# A nanobody against Coemansia dihydrodipicolinate synthase

This site on dihydrodipicolinate synthase from Coemansia is rich in phenylalanine and tyrosine, with charged side chains and loop backbone among the rings. A binder has to cover the nonpolar surface while finding partners for the polar groups it takes away from water.

Target sequence: MECIYHEQRSPQIRYKSWTKRELSKYTGSDNGPILIAVKGKVYDVSLGRGFYGTGCAYNVFAGRDASRLLATQSFDDGMTEAELDAPIDSLQDLTDEDLESLDAYVGLFTVKYQCVGDLIED

Starting nanobody: QVQLQESGGGLVQAGDSLRLSCTTSGSISSLKIVGWFRQAPGEEREFGASINSDGLTMYADSVKGRFTISRDNAKNTVYLQMNSLKAEDTAVYYCAASTSSARYDVKDYDYWGQGTQVTVSS

The two are predicted to dock like this:
Amino acid sequence: MECIYHEQRSPQIRYKSWTKRELSKYTGSDNGPILIAVKGKVYDVSLGRGFYGTGCAYNVFAGRDASRLLATQSFDDGMTEAELDAPIDSLQDLTDEDLESLDAYVGLFTVKYQCVGDLIED
Amino acid sequence: QVQLQESGGGLVQAGDSLRLSCTTSGSISSLKIVGWFRQAPGEEREFGASINSDGLTMYADSVKGRFTISRDNAKNTVYLQMNSLKAEDTAVYYCAASTSSARYDVKDYDYWGQGTQVTVSS
């Protein structure tokens, strides 16, 4: 299912292309917007602040390409400069089971959150 | 106030499967997250798996691919299906929950069950 583009009635976040470094600024700090990239699409998950906001359990995904963590159903220690400097994670080493999980989460995000663009290389 | 009751523990052999249940006294829909933790003798209580009210699941690396957490809101129950059990899975398994967001840290969970023993013989 294609990510649903919302019209200009979403005043905080415009639909656009996002680099990983641009995305990294949207971690929910100061009650700001929370963006997460999943399988190449960027979602505004601010309505889920109780999960993804500052100090909340899943803030580790905020401002990042969370595809690998969601596919493997795991947490890590957070965003790093090495991650931001690297190319977009190809996910080529994931098992079929991991990819199936990732697709389920794409479905969840598509239903619950507004897509605000695509993840691109610099 | 939320009360949690685990069941389904016991003695099994390596390679066997076992399903644990955690029944909540109130509506499970009020819980943001439900998790399973485990504690082996002489060890600290460690995270095993969690499921949030969005259906997002997370697993510790040591159980990923072998354990599956699920919830049945109609029965106010969370399950932990444990397959391919190993001797190192021997522990007391605790159900825990929070009405706010929680990560994998024990201190973030407000409600705890009494625990159920799982013993895996080699």

All structures here are models, and every effect on binding is a prediction drawn from them rather than a measurement. Residues are numbered sequentially along each chain, not by an antibody scheme.

The starting nanobody is the first working design. Its CDR2 makes most of the contacts, stretching from target Phe51 and Lys112 to the target loop containing Gln73 and Phe75. CDR3 meets target Cys56, Ala57 and Phe75, while Lys32 of CDR1 and Lys64 of the framework also reach the site.

## CDR3 and CDR2 at the aromatic surface

Round 1 pairs p.Ala102Asn with p.Tyr104Gln in CDR3, and the variant scores below the working design. Binder Ala102 only grazes target Ala57, whereas binder Tyr104 rests against target Phe75. Losing that ring contact is a plausible cost, but the variant cannot be placed reliably on the target, and neither mutation can be blamed alone.

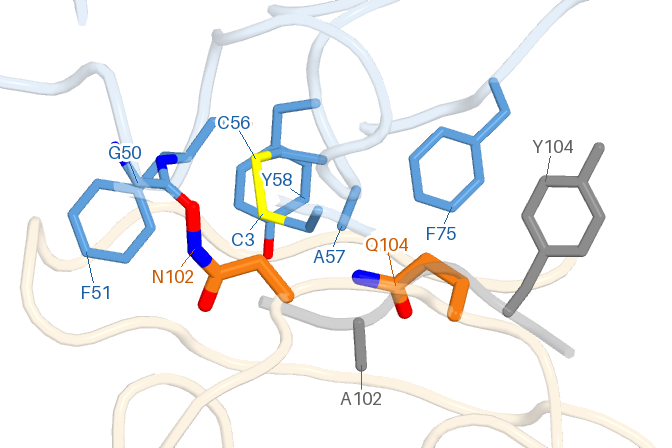
Mutations p.Ala102Asn and p.Tyr104Gln near target Ala57 and Phe75, with old side chains in gray, new ones in orange and target residues in blue. These views use one predicted model apiece and draw its polar contacts as dashes; the text counts only contacts that most of the models share.

In round 2, the CDR2 mutations p.Asn52Leu and p.Thr57His are together disfavored by the calculation. Binder Asn52 lies against target Phe51 and Tyr58, and binder Thr57 hydrogen-bonds to target Gln73 and Tyr105. The bulkier replacements may fit poorly, though the modelled pose is too uncertain to tell.

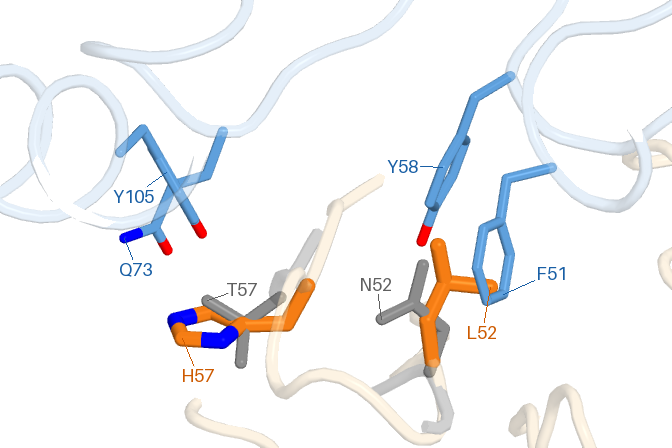
Mutations p.Asn52Leu and p.Thr57His with target Phe51, Tyr58, Gln73 and Tyr105.

Round 3 combines p.Asn52Pro in CDR2 with p.Ala102Gly in CDR3 and comes out behind in the prediction. Again no dependable pose emerges. Proline restricts the backbone beside target Phe51 and Tyr58, while glycine loosens it near target Ala57, so either could disturb a loop. The starting sequence remains the working design.

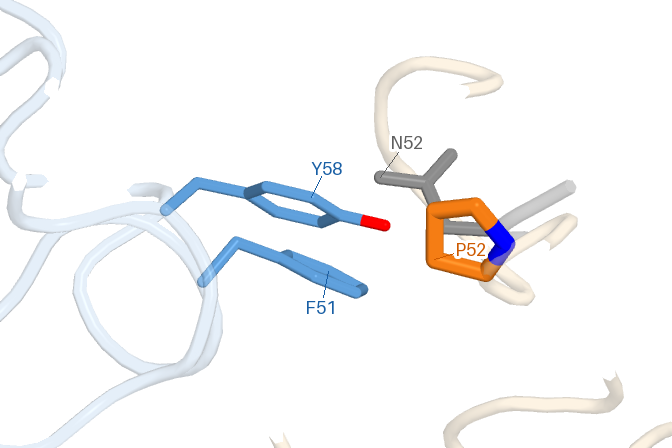
Mutation p.Asn52Pro beside target Phe51 and Tyr58.

## CDR2 beside target Lys112

Round 4 makes p.Asp54Glu in CDR2, which scores far above the working design. The aspartate already touches target Phe51 and Lys112, forms a salt bridge with that lysine and hydrogen-bonds to target Tyr113. Glutamate keeps all of this, adds a hydrogen bond to target Tyr52 and settles against Tyr113. Its extra methylene probably lets the same charge reach further among the tyrosines. Binder Ser101 also shifts from target Cys56 toward Gly50 and Phe51. The mutation is carried forward.

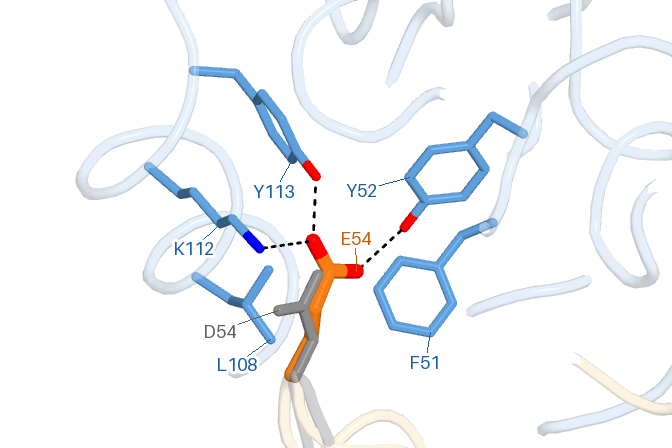
Mutation p.Asp54Glu among target Phe51, Tyr52, Lys112 and Tyr113.

## The target loops around Ala57 and Phe75

In round 5, p.Tyr59Glu in CDR2 and p.Arg103Ser in CDR3 are jointly predicted to be harmful. Binder residue 59 keeps its backbone hydrogen bond with target Gln73 but no longer packs against it. Binder Arg103 spans target Ala57 and Phe75 and bonds to the backbone of target Asp76, whereas serine scarcely reaches Ala57. Both mutations give up contact, which may explain the result, and neither is kept.

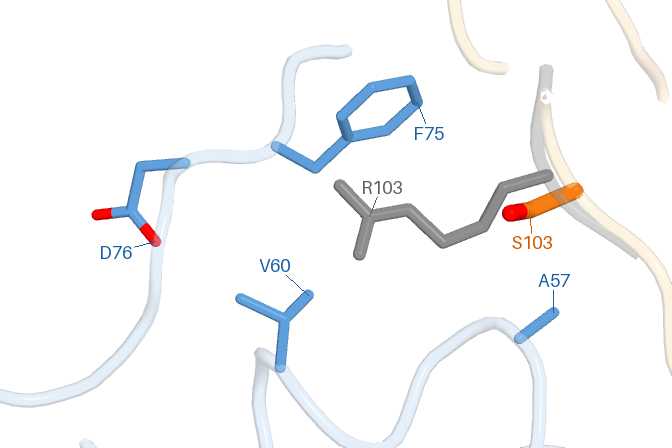
Mutation p.Arg103Ser with target Ala57, Val60, Phe75 and Asp76.

Round 6 introduces p.Thr57Arg in CDR2 and p.Ser101Thr in CDR3, and the pair comes out far ahead in the prediction. Binder Arg57 retains a backbone hydrogen bond to target Tyr105 but loses threonine's side-chain bonds to target Gln73 and Tyr105. Binder Thr101, like the serine, touches target Phe51 and Tyr58 and bonds to the backbone of target Ala57. It trades a bond to target Gly50 for packing against Ala57.

Elsewhere, binder Lys32 now meets target Gly50, binder Leu56 reaches target Leu108, and binder Arg103 bonds to the target Ala57 backbone. The added methyl at position 101 may suit this nonpolar patch, but the credit cannot be divided between the mutations. Both enter the working design.

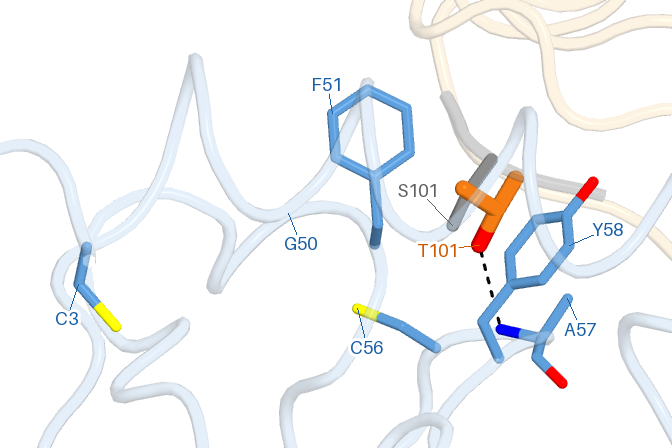
Mutation p.Ser101Thr with target Gly50, Phe51, Ala57 and Tyr58.

Round 7 tests p.Tyr104Lys in CDR3, and the calculation strongly disfavors it. Lysine still lies against target Phe75 but lacks tyrosine's hydrogen bond to that residue's backbone, and some packing by CDR1 and CDR2 also disappears. A flexible, charged chain seems a poor substitute for a ring that offers both a flat face and a hydroxyl. The tyrosine stays.

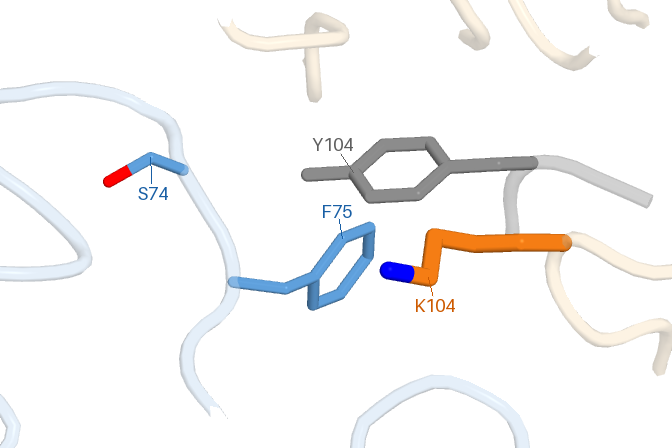
Mutation p.Tyr104Lys beside target Ser74 and Phe75.

## Aliphatic side chains near target Tyr58

The CDR1 mutation of round 8, p.Ile33Leu, scores far below the working design and is dropped. Isoleucine only brushes target Tyr58, and leucine is similarly marginal at target Ala57 and Tyr58, so direct contacts do not explain the change. The effect may be indirect, since binder Thr101 loses its bond to target Ala57 and binder Lys32 leaves target Gly50.

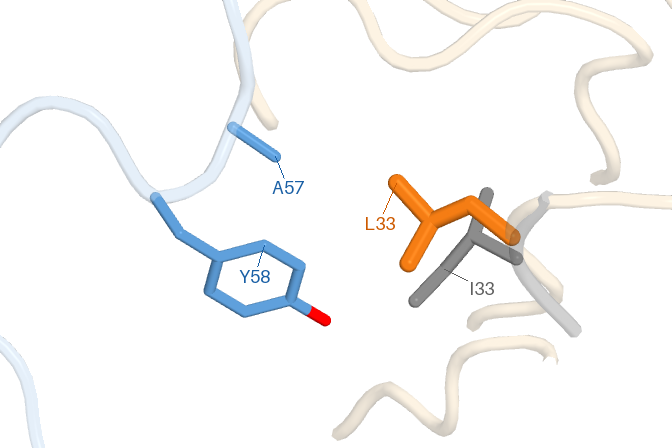
Mutation p.Ile33Leu near target Ala57 and Tyr58.

In round 9, p.Leu56Ile in CDR2 is predicted to be helpful. Both isomers sit in a hydrophobic pocket lined by target Tyr58, Leu70 and Tyr105, but isoleucine exchanges a contact with target Leu108 for one with Phe109. Branching closer to the backbone probably matches the pocket's shape better. The working design takes on Ile56.

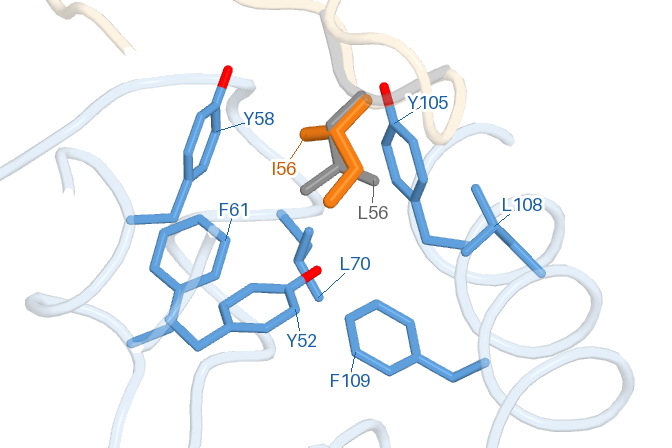
Mutation p.Leu56Ile among target Tyr58, Leu70, Tyr105, Leu108 and Phe109.

## The CDR2 turn and the CDR3 edge

Round 10 joins p.Glu54Met in CDR2 to p.Tyr104Thr in CDR3 and falls far behind in the prediction. The variant has no trustworthy pose, so its contacts are unknown. Methionine cannot form the salt bridge with target Lys112, and threonine has no ring to lay against target Phe75. Either loss could matter, and both mutations are discarded.

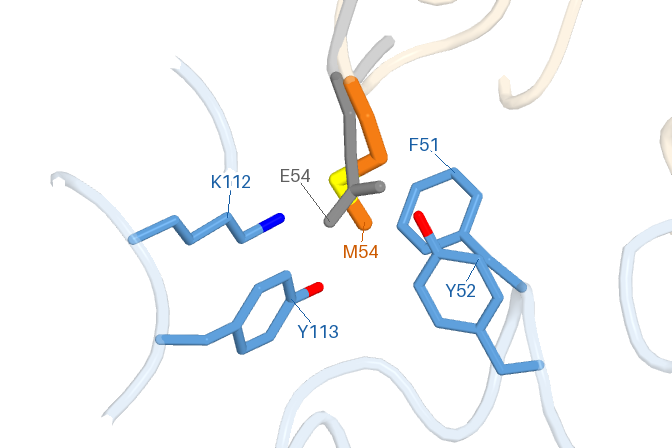
Mutation p.Glu54Met, laid onto the earlier design's pose, with target Phe51, Tyr52, Lys112 and Tyr113.

Round 11 makes p.Ser53Gly in CDR2, which is predicted to be very harmful. Neither residue has much contact with nearby target Phe51. Further away, however, binder Thr101 loses its packing against target Phe51 and Tyr58, and binder Lys32 parts from target Gly50. Serine may hold the turn in a shape that the more flexible glycine does not maintain, and it is retained.

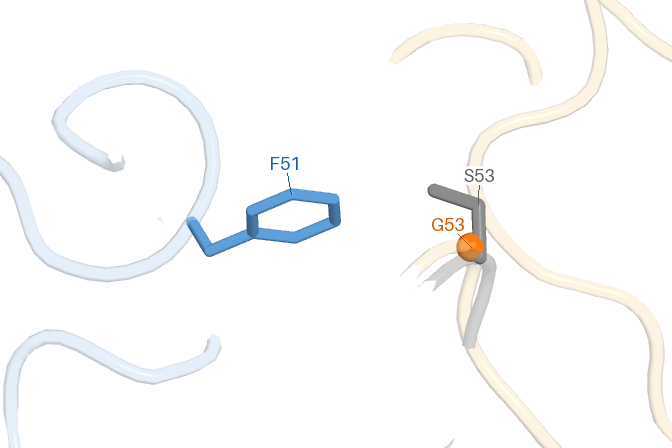
Mutation p.Ser53Gly near target Phe51.

With p.Ala102Thr in CDR3, round 12 scores below the working design. Alanine skims target Ala57 and Phe75, and threonine skims only Ala57. The neighboring binder Thr101 stops packing against that alanine, and binder Ile56 loses target Phe109. The branched side chain may displace the loop without adding useful contact, and it is not adopted.

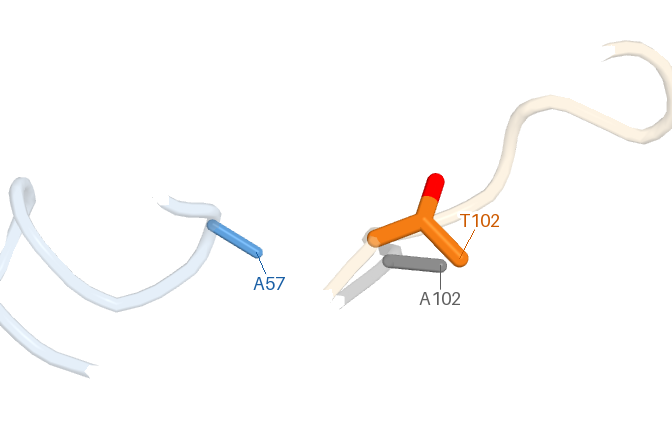
Mutation p.Ala102Thr beside target Ala57.

Round 13 combines p.Glu54Asp in CDR2 with p.Arg103Gly in CDR3, a pair strongly disfavored by the calculation. Aspartate preserves the salt bridge and hydrogen bonds but no longer packs against target Tyr52 and Tyr113. Glycine gives up arginine's coverage of target Ala57, Val60 and Phe75, along with its bond to the Ala57 backbone. Both losses may contribute, and the working design is unchanged.

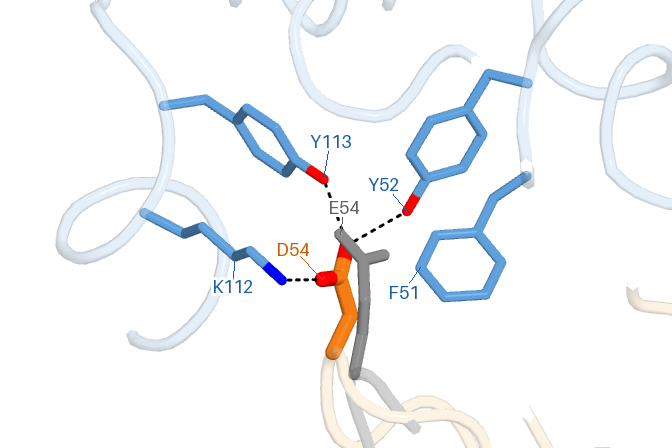
Mutation p.Glu54Asp with target Phe51, Tyr52, Lys112 and Tyr113.

Round 14 tests p.Glu54Asp alone, and it comes out far behind in the prediction. Aspartate still bonds to target Tyr52 and Tyr113 and pairs with target Lys112, even adding a backbone hydrogen bond there. What it loses is packing against the two tyrosines, which suggests that reach matters beyond charge. Glutamate stays. The contact between binder Lys32 and target Gly50 also goes, as in several other disfavored variants, though it may be a symptom rather than a cause.

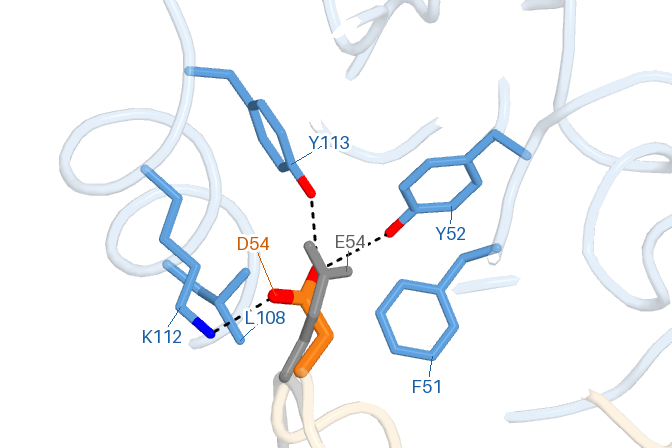
Mutation p.Glu54Asp with target Phe51, Tyr52, Leu108, Lys112 and Tyr113.

In round 15, p.Gly55Pro in CDR2 is predicted to be harmless, scoring about level with the working design. Glycine hardly meets target Tyr105 and Leu108, while proline rests against Leu108. That gain may be offset elsewhere, as binder Ile56 loses target Phe109 and binder Lys64 loses its bond to target Thr72. Glycine is kept.

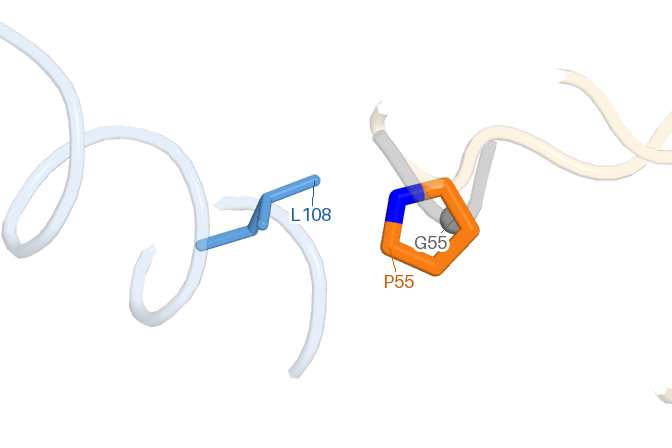
Mutation p.Gly55Pro beside target Leu108.

## The whole interface

The best design overall is that of round 9, carrying p.Asp54Glu, p.Leu56Ile, p.Thr57Arg and p.Ser101Thr. It scores far above the starting nanobody, and its interface is modelled with confidence.

Final sequence: QVQLQESGGGLVQAGDSLRLSCTTSGSISSLKIVGWFRQAPGEEREFGASINSEGIRMYADSVKGRFTISRDNAKNTVYLQMNSLKAEDTAVYYCAASTSTARYDVKDYDYWGQGTQVTVSS

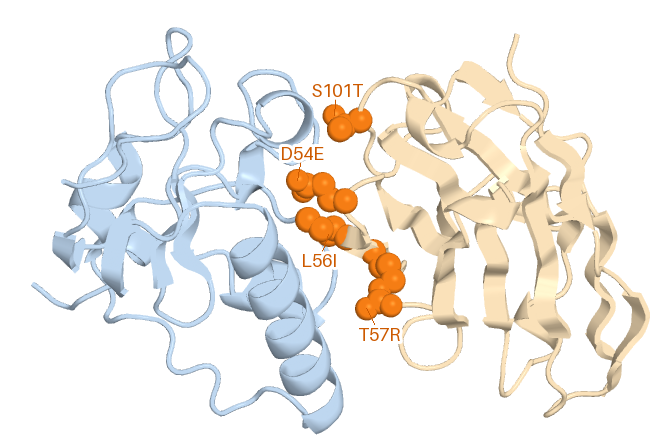
The final complex, with the target in pale blue, the binder in pale orange and the side chains that differ from the start as orange spheres.

In CDR2, the predictions favor a glutamate at binder position 54, long enough to pair with target Lys112 while both bonding to and packing against target Tyr52 and Tyr113. They prefer isoleucine to leucine at binder position 56, in the pocket by target Tyr58 and Phe109. Binder Met58 covers target Phe61 and Phe75, although no alternative is tested. Binder Asn52 and Tyr59 add packing, and are replaced only in disfavored pairs.

In CDR3, the favored arrangement combines packing with hydrogen bonds to the target backbone: a small, branched Thr101, a long Arg103 and an aromatic Tyr104. The support for Thr101 is shared with binder Arg57, and that for Arg103 also comes from paired mutations.

The predictions argue against shortening the acid at binder position 54, removing the ring at 104 or enlarging Ala102 to threonine. They also favor keeping binder Ile33 and Ser53, where even small changes carry a large predicted cost despite little direct contact with the target.